Biochemist: The target is a hemerythrin domain-containing protein from unclassified Roseateles: MSSIRFSPPPTTPLQPGGSYAAPFELLAACHERVVRSLDLLERLLVHLERQGGVADATARDAAADVRRYFGLAAPLHHQDEERHLFPALEAGGDAAAAALCTRLREQHREMAELWGPLDAALAALDDLPRLRRLTARFLVLQRGHLRSEDEGLFPAAAALLDAQAQRAMGLEMAARRGLELTGSAAPGSR

The starting design is a 66-residue minibinder: MFEITDKELPKVLKKLKKHFRKHFKKNGYKKSAFKFLFTMSPEEAFVVLFIFFVDNGIDILEVIKR

Predicted structure:
């Protein structure tokens, strides 16, 4: 992925309501994309069942779309949460918030472990019973995880991260995705 | 490496917002997901759109070059 450099003018203090809300809007949009990718995976299974387990171009296209998302974007999304949201909750001293982060970290690990075999099954599309079993596990894990984040993690983290922290989060998210920011005051930036 | 300056930002942002609207309409996003672009500076909007496009597999350089 090619890097892009952006040289904005020097900034003044953050505008009210602007950048502090942007990281959570991005995270919510990511969750909408996850939901659509999971729905597509379900439709792929139904399609393959109707075709007697034989993949056609429609099945291969759907599988490619699912693989692209979970292989590329999902790890970045997990890093967004692990780098910026979990530490904020863990530092707050609330035992329930810390326990939530422990569960979510474990789920990220489970998702990564399950993705390997599922990705291979989606690449091959030659073992419908195996694909069905892996998908069933993946859907349960993903959907439960999304609920915990939407209802617990995101509201709690949004209450703890002030505007400056949310701006820093958004900038780090962009940098990890390949955006270099120059001209802000730091000569020889990254 | 491709560089975007503050002089180029308004034109670049116009192209990114146009493509975002197409993507938004095609994929049935909730209307609320669109609002955050109207409450931030052009620089912040660019950063937000950059993240969004990467996460959705949209090649920003292709969008800018159109």
């Amino acid at each position: 992925m090619s890097s892009i450099r952006f040289s904005p003018p020097p900034t003044t203090p953050l505008q009210p309501g602007g950048s502090y809300a942007a990281p959570f809007e991005l995270l919510a949009a990511c969750h909408e994309r996850v939901v659509r990718s999971l729905d597509l995976l379900e439709r792929l299974l139904v399609h393959l069942e109707r075709q007697g387990g034989v993949a056609d171009a429609t099945a291969r296209d759907a599988a490619a779309d699912v693989r692209r998302y979970f292989g590329l974007a999902a790890p970045l999304h997990h890093q967004d949460e692990e780098r910026h949201l979990f530490p904020a909750l863990e530092a707050g001293g609330d035992a329930a918030a810390a326990a939530l982060c422990t569960r979510l970290r474990e789920q990220h690990r489970e998702m990564a472990e399950l993705w390997g075999p599922l990705d291979a099954a989606l690449a091959a599309l030659d073992d419908l019973p195996r694909l069905r079993r892996l998908t069933a596990r993946f859907l349960v894990l993903q959907r439960g995880h999304l609920r915990s984040e939407d209802e617990g993690l995101f509201p709690a983290a949004a209450a703890l991260l002030d505007a400056q922290a949310q701006r820093a989060m958004g900038l780090e998210m962009a940098a990890r995705r390949g955006l270099e920011l120059t001209g802000s005051a730091a000569p020889g930036s990254r | 490496m491709f560089e975007i300056t503050d002089k180029e930002l308004p034109k670049v942002l116009k192209k990114l917002k146009k493509h975002f609207r197409k993507h938004f309409k095609k994929n049935g996003y909730k209307k609320s997901a669109f609002k955050f672009l109207f409450t931030m500076s052009p620089e912040e909007a660019f950063v937000v759109l950059f993240i969004f496009f990467v996460d959705n597999g949209i090649d920003i350089l292709e969008v800018i070059k159109r």

Where do they meet?

Structural biologist: The binder's first strand pairs with a target strand around Arg5, while its third helix lies against target Phe6, Leu26 and Leu179, flanked by Arg167 and Arg177. All structures and outcomes here are computed predictions, not measurements.

Biochemist: What happens with serine in place of binder Tyr29, phenylalanine in place of Glu44 and tyrosine in place of Phe50?

Structural biologist: Predicted affinity holds steady, so the starting design remains the template, our best so far. Ser29 hydrogen-bonds to target Glu32 but lets go of Arg36. Phe44 trades a salt bridge with target Arg167 for packing, and Tyr50 adds hydrogen bonds to the target backbone. Gains and losses may cancel.

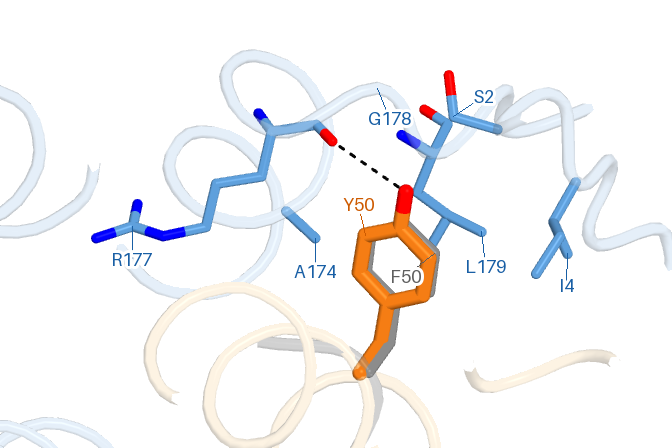
Tyrosine in place of Phe50 near target Arg177 and Leu179, with the old side chain gray, the new one orange and target residues blue. These views use one predicted model apiece and draw its polar contacts as dashes; the text follows the consensus of the predictions, so the two can differ.

Biochemist: And lysine in place of Phe36?

Structural biologist: That is predicted to be advantageous, and it enters the template. In the second helix, Phe36 rests against target Glu25, whereas lysine only grazes Glu25 and Ala21. A positive side chain probably suits that acidic neighbor better than an aromatic ring does.

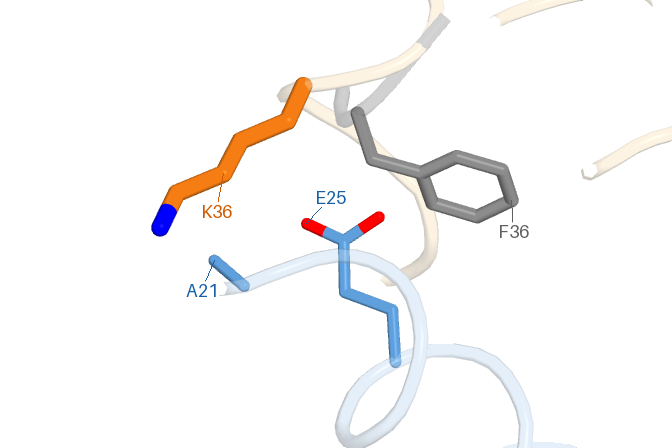
Lysine in place of Phe36, beside target Ala21 and Glu25.

Biochemist: What about aspartate in place of Thr5 with alanine in place of Ile51?

Structural biologist: Predicted affinity rises, and both carry forward. Either loop residue at position 5 just brushes target Ser7. In the third helix, Ala51 keeps target Leu26 and Arg177 but gives up Met173 and Ala174, while binder Asn27 gains a hydrogen bond to target Arg36. A smaller side chain may let the binder settle differently, though neither substitution is isolated.

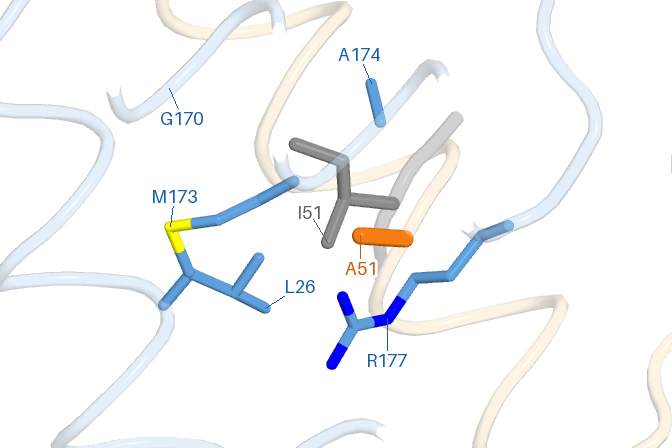
Alanine in place of Ile51, with target Leu26, Met173, Ala174 and Arg177.

Biochemist: Aspartate in place of Tyr29, plus leucine in place of Ala33?

Structural biologist: The modelled interaction gets much weaker. Asp29, in a loop, forms a salt bridge with target Arg36 but sits close to the negative Glu32, and binder Asn27 loses its hold on that arginine. Leu33 makes little contact. Charge repulsion is a plausible cause.

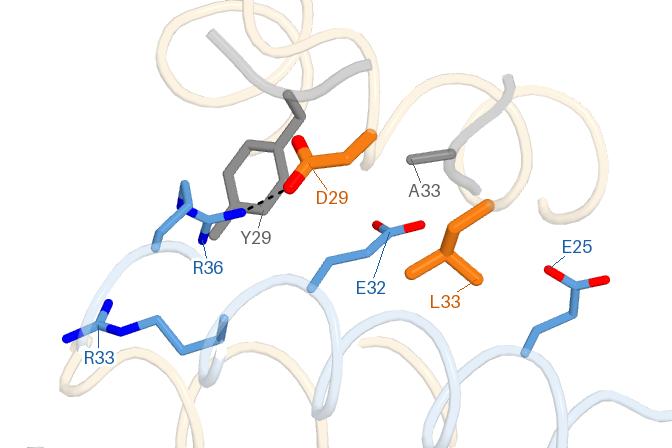
Aspartate in place of Tyr29 and leucine in place of Ala33, near target Glu25, Glu32 and Arg36.

Biochemist: How about valine in place of binder Ile4, arginine in place of Ser32 and tyrosine in place of Val48?

Structural biologist: This variant is superior by the score and becomes the template. Val4 preserves the strand pairing, though it no longer touches the target's Ile4. Arg32 forms a salt bridge with target Glu25, where serine has no stable partner. Tyr48 reaches target Glu25 and Leu26 instead of Ala22. Both charge pairing and fuller packing may contribute.

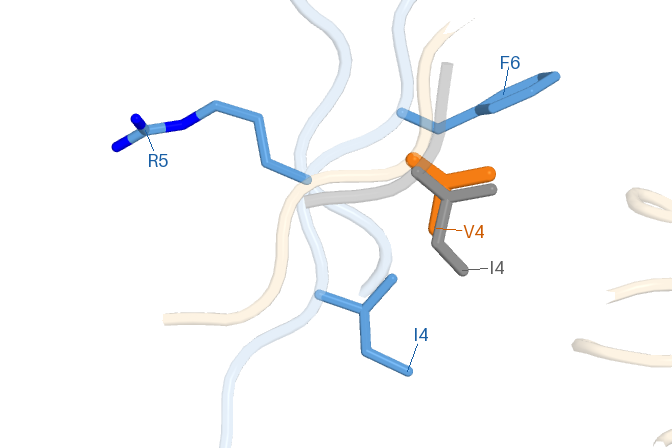
Valine in place of binder Ile4, alongside target Ile4, Arg5 and Phe6.

Biochemist: Methionine in place of Asp6, leucine in place of Ala33 and glutamine in place of Asn56?

Structural biologist: Predicted affinity falls sharply. Met6 and Leu33 add packing with target Pro9 and Glu25, but Gln56, in the third helix, loses asparagine's hydrogen bond to target Arg33. The binder's strand also loses bonds to target Ser3 and Arg5. Those polar losses may outweigh the packing.

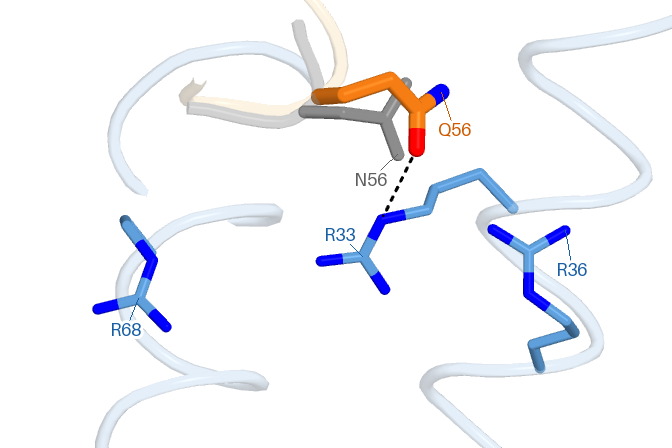
Glutamine in place of Asn56, near target Arg33, Arg36 and Arg68.

Biochemist: What of leucine in place of both Glu3 and Val4, with asparagine in place of Glu43?

Structural biologist: Together they are predicted to be very damaging. Leu4 maintains the strand pairing, but Leu3 cannot form a salt bridge with target Arg5. In the third helix, Asn43 loses glutamate's salt bridge to target Arg167 and hydrogen bond to Tyr20. Removing these charge pairs is the likely cost.

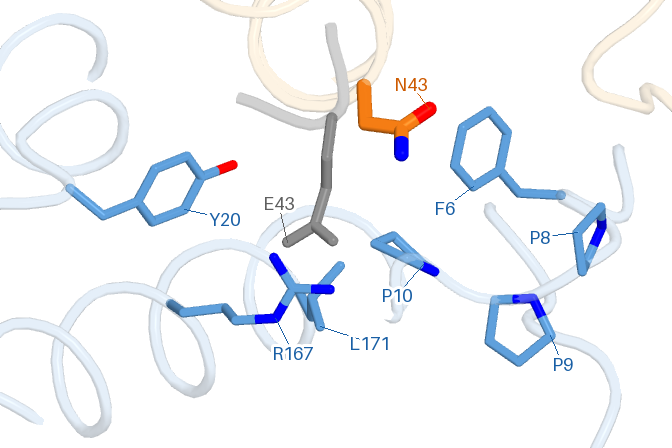
Asparagine in place of Glu43, with target Phe6, Tyr20 and Arg167.

Biochemist: Asparagine in place of Glu3 and methionine in place of Val47?

Structural biologist: That variant is inferior by the score. Met47 reaches target Phe6, Leu171 and Leu179, where valine meets Gly170. However, Asn3 gives up the salt bridge to target Arg5, and binder Glu43 loses its bond to target Tyr20. Either substitution could be responsible.

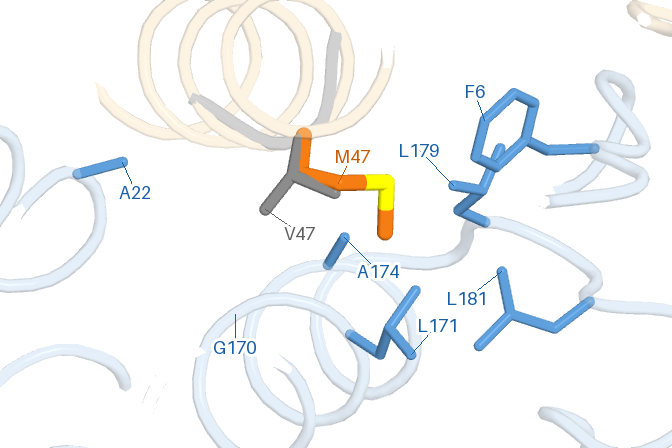
Methionine in place of Val47, among target Phe6, Leu171 and Leu179.

Biochemist: What does leucine in place of Ala33 do alone?

Structural biologist: It is predicted to be tolerated, without benefit, so the template stands. Leucine extends from the second helix to target Ala29 and Glu32, whereas alanine only skims Glu25. The earlier losses involving Leu33 therefore probably arise from its companions or the combinations.

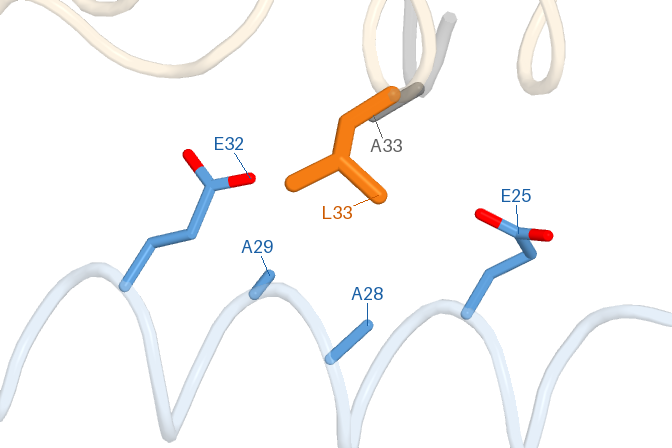
Leucine in place of Ala33, near target Glu25, Ala29 and Glu32.

Biochemist: Glutamine in place of Phe2, arginine in place of Phe50 and isoleucine in place of Ala51?

Structural biologist: The modelled interaction gets far weaker. The binder shifts, and Gln2 pairs with target Leu179 and Glu180 instead of Ser3 and Arg5. Arg50 leaves target Ile4 and forms a salt bridge with Glu180, while Ile51 regains its original contacts. A charge in the ring's largely nonpolar seat may drive the shift, but the three effects cannot be separated.

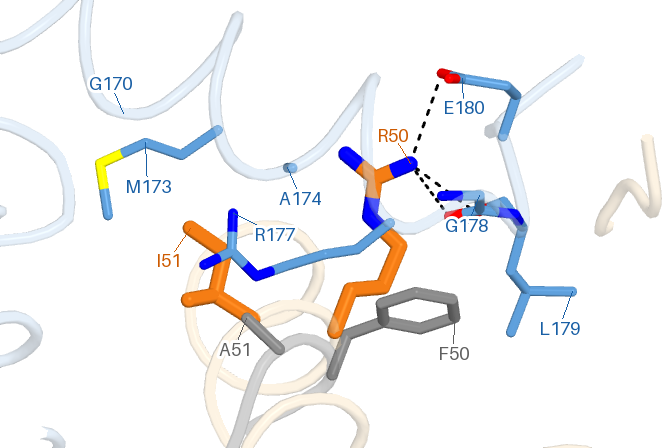
Arginine in place of Phe50 and isoleucine in place of Ala51, with target Ala174, Leu179 and Glu180.

Biochemist: And methionine in place of Asp6 by itself?

Structural biologist: Predicted affinity is essentially unchanged, so Asp6 stays. Methionine leans on target Pro9, which aspartate hardly reaches from its loop. With Met6 and Leu33 each neutral alone, suspicion in their shared variant falls on Gln56 or a combined effect.

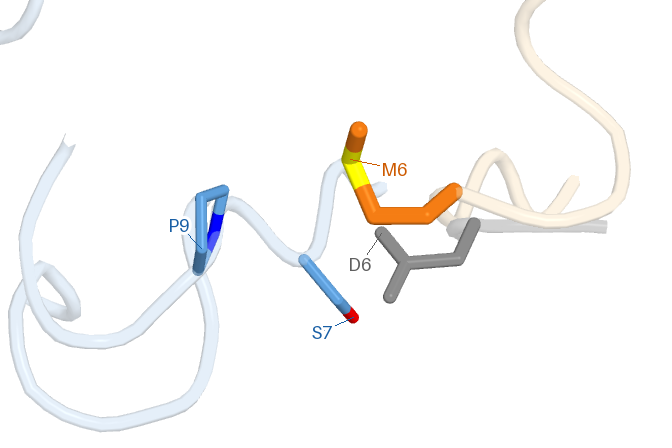
Methionine in place of Asp6, beside target Ser7 and Pro9.

Biochemist: Glutamate in place of Met1 with tyrosine in place of Glu43?

Structural biologist: The pair is far inferior by the score. Glu1 loses contact with target Ser3 and Ile4 and approaches the like-charged Glu180. Tyr43 still lies against target Phe6 and Pro9 but lacks the bonds to Tyr20 and Arg167. Both substitutions plausibly worsen the charge match.

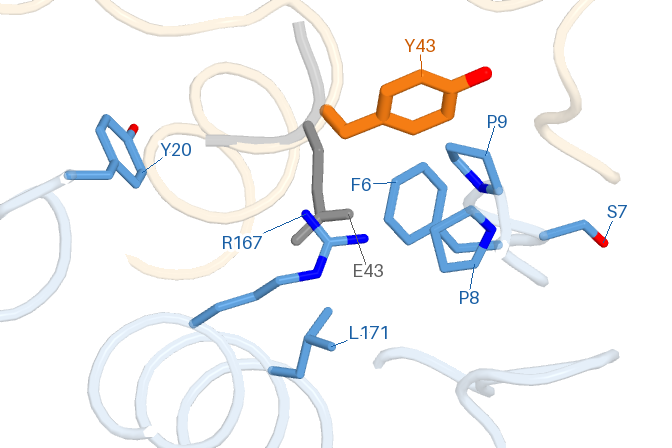
Tyrosine in place of Glu43, near target Phe6, Pro9, Tyr20 and Arg167.

Biochemist: Valine in place of Phe2 and tyrosine in place of Phe50?

Structural biologist: The modelled interaction stays about as strong, and neither is kept. Val2 makes the same backbone bonds to target Ser3 and Arg5, which need no aromatic ring. Tyr50 retains phenylalanine's packing and adds hydrogen bonds to the target backbone, perhaps only repaying the cost of taking its hydroxyl out of water.

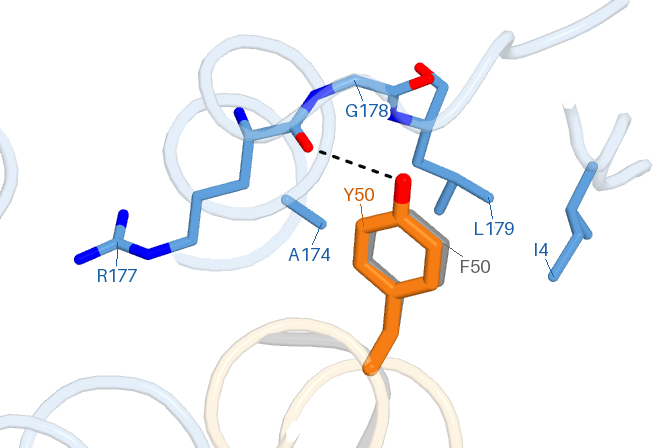
Tyrosine in place of Phe50, with target Arg177, Gly178 and Leu179.

Biochemist: What about lysine in place of Glu43?

Structural biologist: Predicted affinity falls steeply. Lysine hydrogen-bonds to target Ser2, abandoning Phe6, Pro9, Tyr20 and Arg167, and binder Val4 loses its backbone bond to target Ser7. Asparagine, tyrosine and lysine all forfeit the Arg167 salt bridge, which suggests this position needs its negative charge.

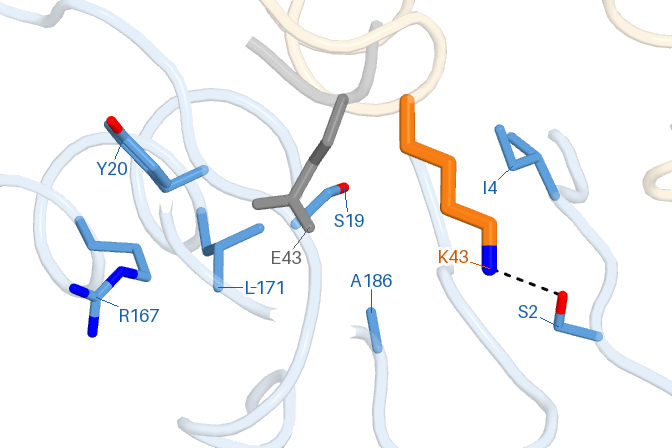
Lysine in place of Glu43, with target Ser2, Tyr20 and Arg167.

Biochemist: Leucine in place of Phe2, tyrosine in place of Lys30 and glycine in place of Glu44?

Structural biologist: They are predicted to be tolerated, with no gain, leaving the template unchanged. Leu2 keeps the backbone bond to target Arg5 but not Ser3. Tyr30 contacts target Arg36 as binder Tyr29 releases it, and Gly44 sheds most of glutamate's contacts around target Ala21. The contacts do not explain why this costs so little.

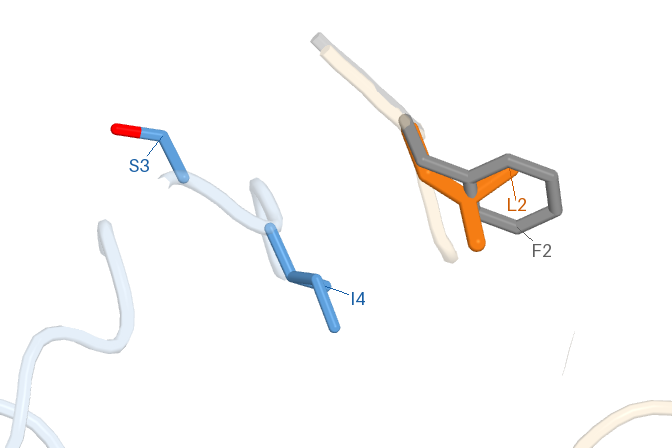
Leucine in place of Phe2, beside target Ser3 and Ile4.

Biochemist: Which design comes out best overall?

Structural biologist: The one carrying Val4, Asp5, Arg32, Lys36, Tyr48 and Ala51. It is far superior to the start by the score, with a confidently predicted interface: MFEVDDKELPKVLKKLKKHFRKHFKKNGYKKRAFKKLFTMSPEEAFVYLFAFFVDNGIDILEVIKR

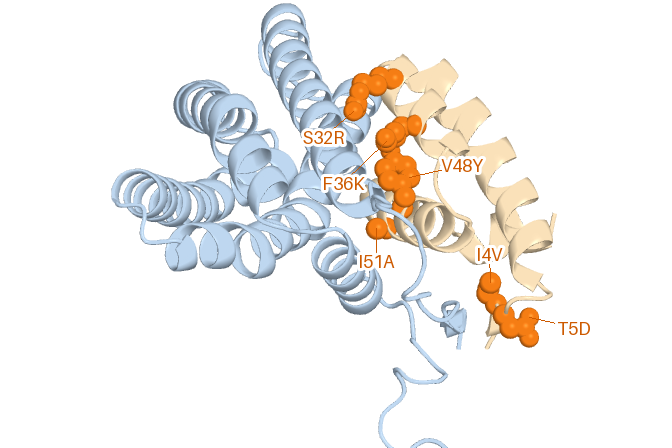
The final complex, with the target pale blue, the binder pale orange and side chains that differ from the start as orange spheres.

Biochemist: So what does this target want from a binder?

Structural biologist: The predictions favor a binder strand paired with target Ser3 to Ser7, and a helix offering an aromatic ring at position 50 to target Ile4 and Leu179. The clearest preference is for binder Glu43, facing target Arg167 and Tyr20. Binder Glu3 and Asn56, opposite target Arg5 and Arg33, also look worth keeping, on less direct evidence.

Near target Glu25, the predictions favor positive charge: Lys36 on its own, and Arg32 together with Val4 and Tyr48. A small Ala51 is favored alongside Asp5. They argue against replacing Glu43 and, more tentatively, against acids at binder positions 1 and 29 or arginine at 50. Extra hydrophobic contact at 6 or 33 brings no predicted gain.